Designing a minibinder against the VapC45 PIN-like domain

The site on this bacterial VapC45 PIN-like domain-containing protein posed a problem of mixed chemistry. Its helices exposed aromatic and aliphatic side chains among lysines and an arginine, so a binder had to cover oily surface while leaving charged and polar groups with water or a partner.

The target sequence was: MRFFFDNNLAPKLARSLHVLVEPEHEVIHLKEKFPGNTPDEVWMTGLAGELDWVIISGDVRIGKNPHEIEAWRAAGHTVFFLKPGWTNYDFWTQAYKFVKCFPEIISTAAKARSGDFFVVAGCGKIS

The 66-residue helical minibinder started as: SEDDMTEEEMEKEISEVLDNLLEILEKKFGKNSKIYEVLKSARKTLSAKEALKTLFDYIIKENGLN

The predicted pose of the binder on its target:
Amino acid sequence: MRFFFDNNLAPKLARSLHVLVEPEHEVIHLKEKFPGNTPDEVWMTGLAGELDWVIISGDVRIGKNPHEIEAWRAAGHTVFFLKPGWTNYDFWTQAYKFVKCFPEIISTAAKARSGDFFVVAGCGKIS
Amino acid sequence: SEDDMTEEEMEKEISEVLDNLLEILEKKFGKNSKIYEVLKSARKTLSAKEALKTLFDYIIKENGLN
């Protein structure tokens, strides 16, 4: 599966996870895929033109535009929304908490249907 | 709630994460790999948090992600 991390997760975390999960999975950070300073509407629209991403994002706007959500559903995308508070962790706290819950994210994404939307709490619980 | 974790509780959680990472590293790279030995050695001498940092710094350095 292909995982897309937005700016709510650090690039170093995404790159480290990619090394640990390749070739079965890949992890791509927003800063690797899009130019610096890319507006959120631009990368969200850009992903709608691609197939089968598992999107990991803490951006509160992800659930607010029904046309973008329908485009992502049609593209086969799955969304894991990081609850507010994930961006307040220091890097090492964010890193270990995400590593702890990533196996369950992978397992959940493998069973997910296109357009499924999950919420990841700070404790790692997925709903 | 998880927001009121003590330093001891955090070290325990990170240590559990490191146990899982050691299993992954052994399976993926082998017991004789540098990446496995880096984490195994760091766990003997450092706190769980510092051992996790050591692993990530190693991965980033070895993969040209500086």

Every structure and binding effect described here came from computation rather than measurement. Each round tried a swap on the best design so far, called the reference.

1. The predicted effect of p.Leu65Ile was to strengthen binding. In the binder's C-terminal loop, leucine had rested against target Arg15, whereas isoleucine reached both Arg15 and Lys12. These basic residues have hydrocarbon stems beneath their charged tips, and a side chain branching nearer the backbone may have fitted them better. This design became the reference.

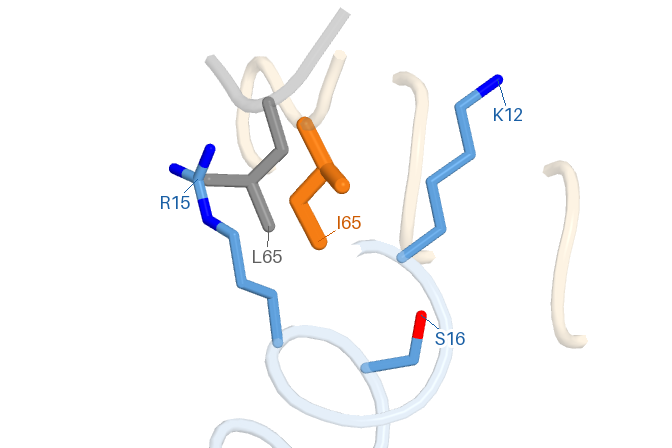
The p.Leu65Ile swap, with the old side chain in gray, the new one in orange, and target Lys12, Arg15 and Ser16 in blue. Each close-up shows one of several predicted models, with close polar atoms joined by dashes; only those that persist from model to model count as bonds in the text.

2. On this prediction, p.Ile65Ala made binding weaker. Alanine only grazed target Arg15 and lost isoleucine's contact with Lys12. A methyl group was probably too short to cover their stems, and the reference kept Ile65.

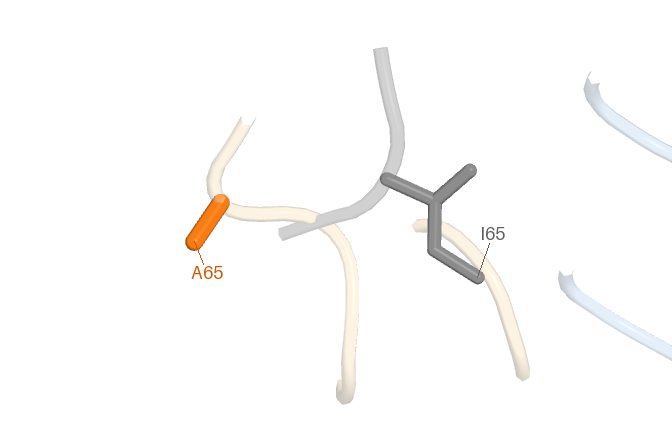
The p.Ile65Ala swap, with the old binder overlaid on the new pose and no target residue near enough to draw.

3. In this model, p.Asn66Val appeared to leave the binder worse at binding the target. The terminal asparagine had brushed target Lys12 and Arg15, while valine made no lasting contact. Binder Ile60 gained Arg15, but Ile65 lost Lys12 and Arg15, and Ile59 lost target Leu20. The swap seemed to unsettle its neighbours and was dropped.

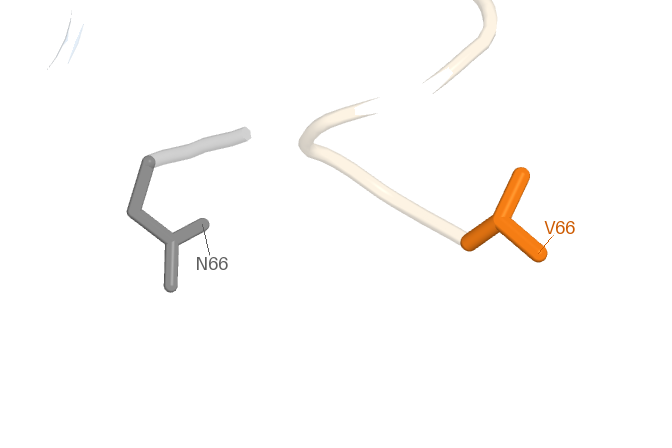
The p.Asn66Val swap, with the old binder overlaid on the new pose and no target residue within drawing range.

4. What p.Ile60Met did to computed binding was strengthen it. Both side chains, on binder helix 3, lay against target Lys12, and binder Phe56 lost its contact with target Leu13. Flexible methionine may have settled more comfortably, but the contacts did not explain the gain. Met60 joined the reference.

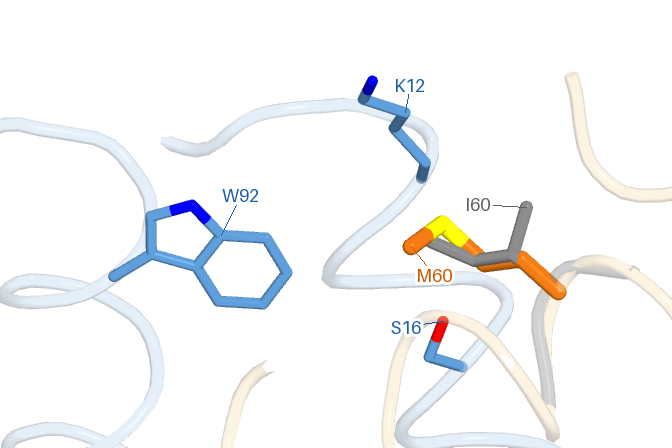
The p.Ile60Met swap beside target Lys12, Ser16 and Trp92.

5. As predicted, binding was little different with p.Glu13Asp. On binder helix 1, aspartate preserved the hydrogen bond to target Tyr96, the packing against Tyr96 and Lys100, and the salt bridge to Lys100. The shorter acid lost the bridge to Lys97, which suggested that this pairing added little. Glu13 stayed.

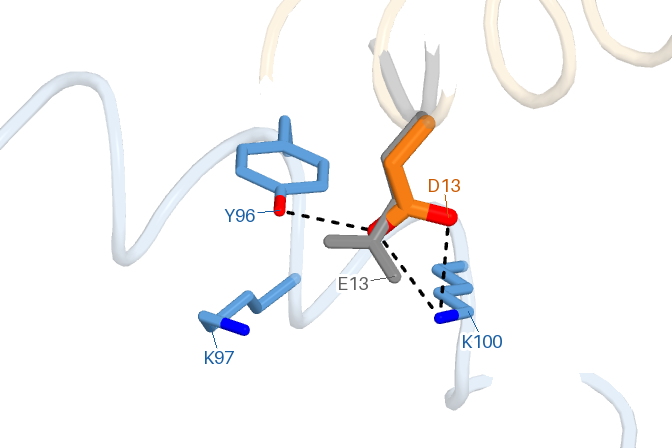
The p.Glu13Asp swap beside target Tyr96, Lys97 and Lys100.

6. The model suggested that p.Leu52Asn left the binder better at binding. Leucine on helix 3 had leaned on target Tyr96, whereas asparagine hydrogen-bonded to the backbone of target Trp92. Binder Asp57 also gained a hydrogen bond to Trp92, Val17 picked up Tyr96, and Phe56 exchanged Trp92 for target Leu20. A polar group can repay the cost of leaving water when it finds a partner, which may have happened here, helped by the surrounding adjustments. Asn52 was carried forward.

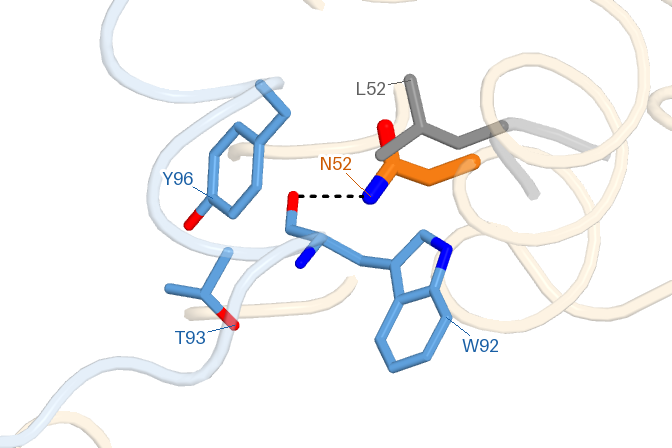
The p.Leu52Asn swap beside target Trp92, Thr93 and Tyr96.

7. What p.Leu25Val did to predicted binding was weaken it greatly. Leucine on binder helix 1 had only skimmed target Leu20, and valine held no steady contact. Binder Asn52 and Asp57 lost their hydrogen bonds to target Trp92, although Lys49 and Asn52 now met target Tyr96 and Phe56 met Val99. Valine is shorter and less suited to helices, so it may have disturbed the support for helix 3. Leu25 was retained.

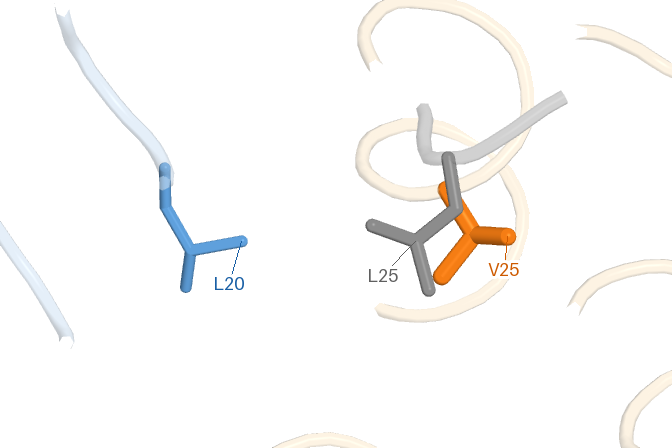
The p.Leu25Val swap beside target Leu20.

8. On this prediction, p.Glu2Met left binding about the same. In the binder's N-terminal loop, glutamate had hydrogen-bonded to the backbone of target Gly122 and touched Gly122 and Cys123. Methionine lay against target Tyr89 instead, apparently an even trade, and the reference was unchanged.

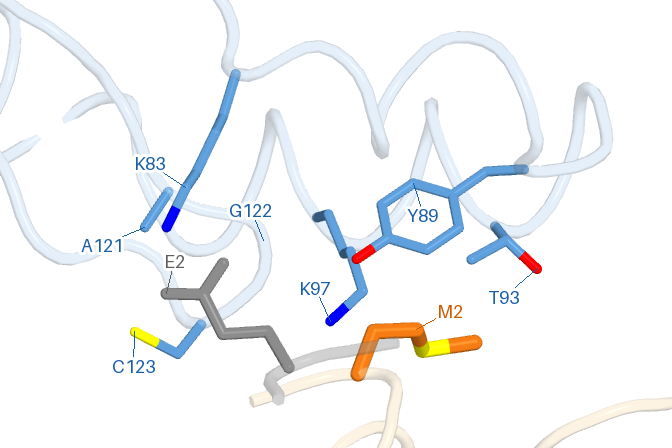
The p.Glu2Met swap among target residues including Tyr89, Gly122 and Cys123.

9. In this model, p.Val17Arg appeared to leave the binder far worse at binding. Valine on helix 1 had nestled among target Tyr96, Val99 and Lys100. With arginine the pose shifted, and the new side chain hydrogen-bonded to the backbone of target Glu50 and met Leu51, Ala75 and Gly76. Binder Glu13 lost Tyr96, and Glu2 lost target Cys123. The original, largely nonpolar niche probably could not house a long, charged side chain. Val17 stayed.

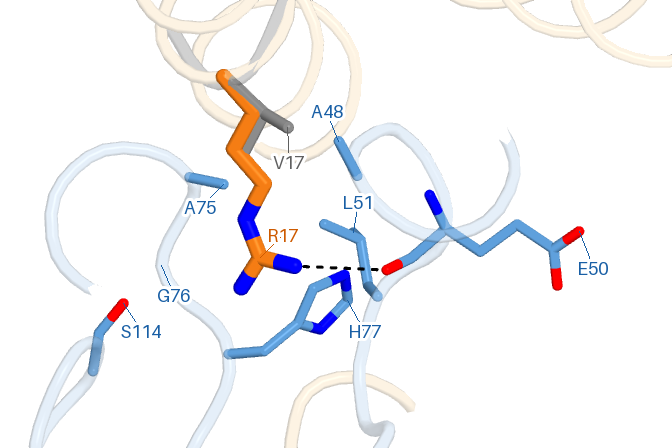
The p.Val17Arg swap, with the old binder overlaid on the new pose, near target residues including Glu50, Leu51, Ala75 and Gly76.

10. The expected effect of p.Ile59Gln was to weaken binding sharply. Isoleucine on binder helix 3 had covered target Ser16, Val19 and Leu20. With glutamine the binder could not be placed reliably, so the new contacts were unknown. An amide plausibly suited this mostly oily patch poorly, and Ile59 was kept.

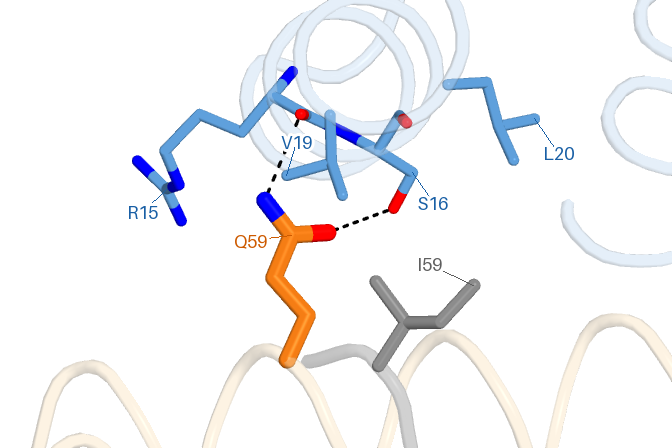
The p.Ile59Gln swap with target Arg15, Ser16, Val19 and Leu20.

11. By this calculation, p.Asp3Asn made little difference to binding. Aspartate in the binder's N-terminal loop had lightly brushed target Gly85, Asn88 and Tyr89, and asparagine brushed only Tyr89. The charge seemed unimportant at so loose a contact, and the swap was not adopted.

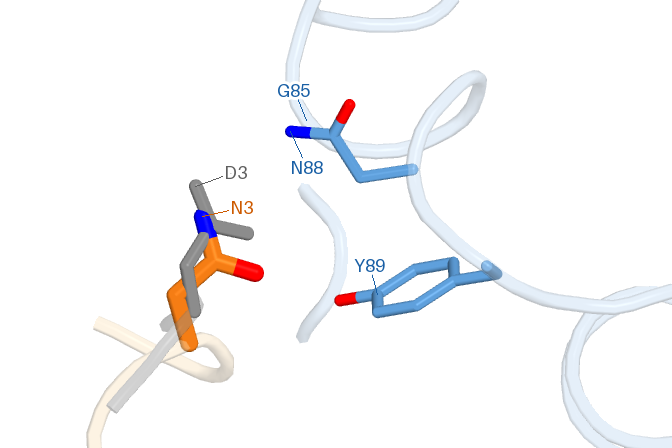
The p.Asp3Asn swap beside target Gly85, Asn88 and Tyr89.

12. As modelled, p.Glu2Lys left the binder no better or worse at binding. Lysine gave up glutamate's contacts with target Gly122 and Cys123 and found no stable replacement. Tolerance of a reversed charge suggested that this loop position contributed little. Glu2 remained.

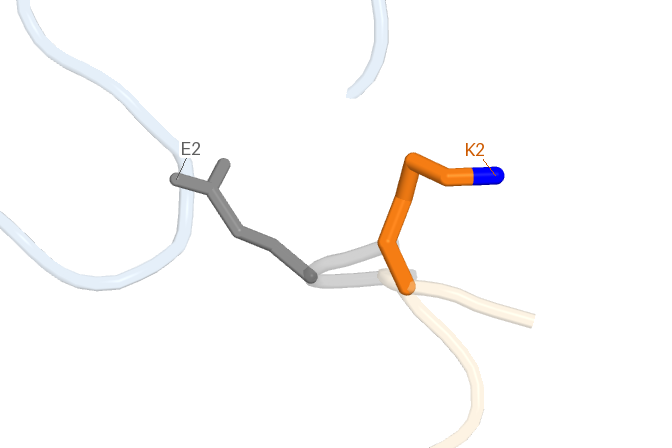
The p.Glu2Lys swap, with the old binder overlaid on the new pose and no target residue close enough to show.

13. What p.Lys53Gln did to predicted binding was leave it much as it was. Both residues, on binder helix 3, rested against target Trp92. The ring probably needed only the methylene groups that either could offer. The reference kept Lys53.

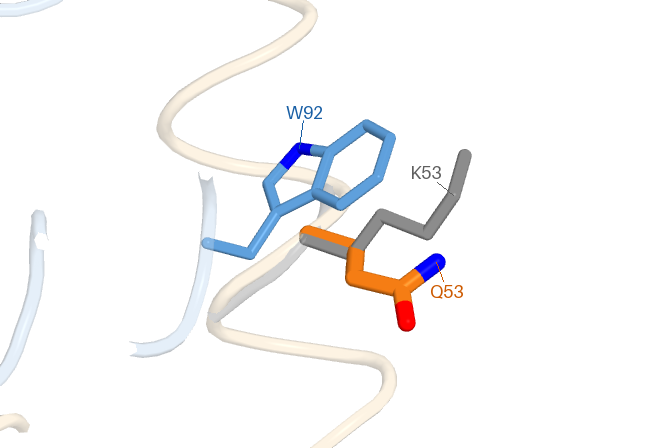
The p.Lys53Gln swap beside target Trp92.

14. Tried again with Asn52 present, p.Glu13Asp made predicted binding no different. Aspartate once more kept the interactions with target Tyr96 and Lys100 and lost the salt bridge to Lys97, supporting the inference from round 5. Glu13 stayed.

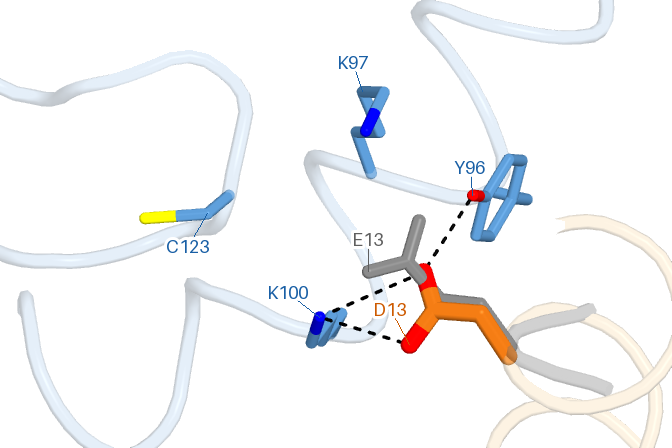
The p.Glu13Asp swap with target Tyr96, Lys97, Lys100 and Cys123.

15. In this model, p.Ile35Leu appeared to leave the binder about as good at binding. On helix 2, either isomer made only glancing contact with target Leu20. Their similar size and greasiness probably made them interchangeable, and Ile35 was retained.

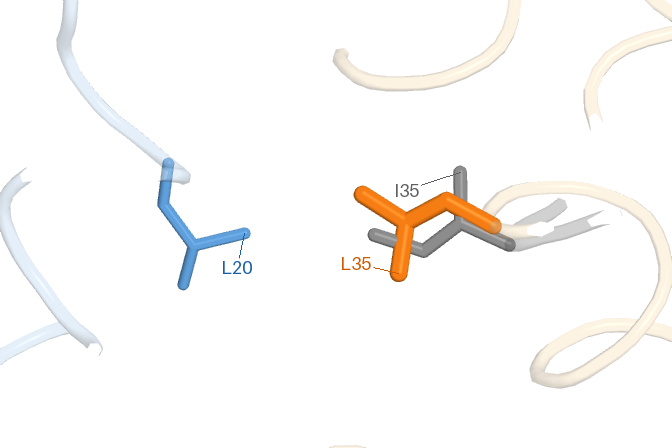
The p.Ile35Leu swap beside target Leu20.

16. The computed effect of p.Glu2Gln was to leave binding essentially as it was. Glutamine still touched target Cys123 but lost the hydrogen bond and packing at Gly122. As with methionine and lysine, those contacts seemed dispensable, and the reference stood.

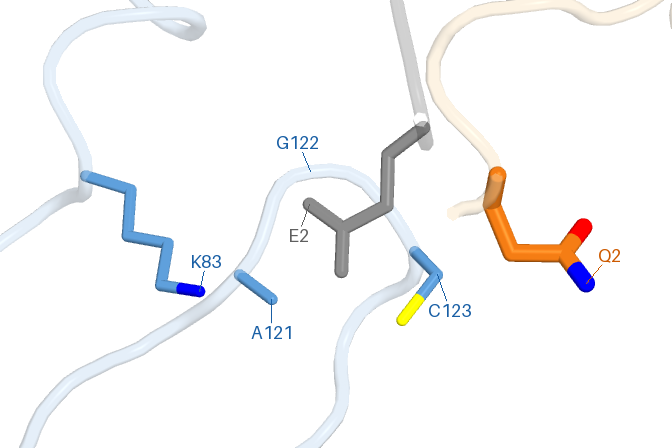
The p.Glu2Gln swap beside target Lys83, Ala121, Gly122 and Cys123.

The best design overall carried p.Leu52Asn + p.Ile60Met + p.Leu65Ile. It was predicted to bind far better than the start, with a confidently modelled interface.

Its sequence was: SEDDMTEEEMEKEISEVLDNLLEILEKKFGKNSKIYEVLKSARKTLSAKEANKTLFDYIMKENGIN

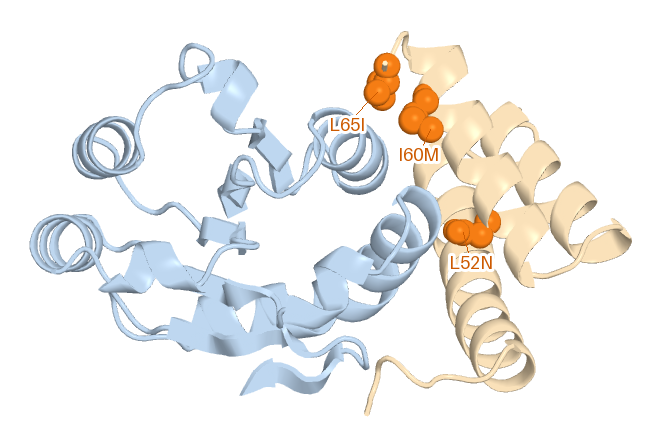
The whole final complex, with the target in pale blue, the binder in pale orange, and side chains that differ from the start as orange spheres.

For this target, the predictions favored a hydrophobic centre, with binder Val17 against target Tyr96, Val99 and Lys100, and binder Ile59 over target Ser16, Val19 and Leu20. Binder Ile14, Leu21 and Phe56 extended that surface, though they were never varied. Nonpolar side chains with some reach were preferred toward the C terminus, where binder Met60 met target Lys12 and Phe91 in the final model and binder Ile65 met Lys12 and Arg15.

Polar residues were favored where they had partners: asparagine at binder position 52 for the backbone of target Trp92, and either acid at position 13 for target Tyr96 and Lys100. Binder positions 2, 3, 35 and 53 tolerated the swaps tried. The predictions argued against a long, charged residue at position 17, an amide at 59, a very small side chain at 65, and valine at 25 or 66, where residues that scarcely met the target still appeared to support those that did.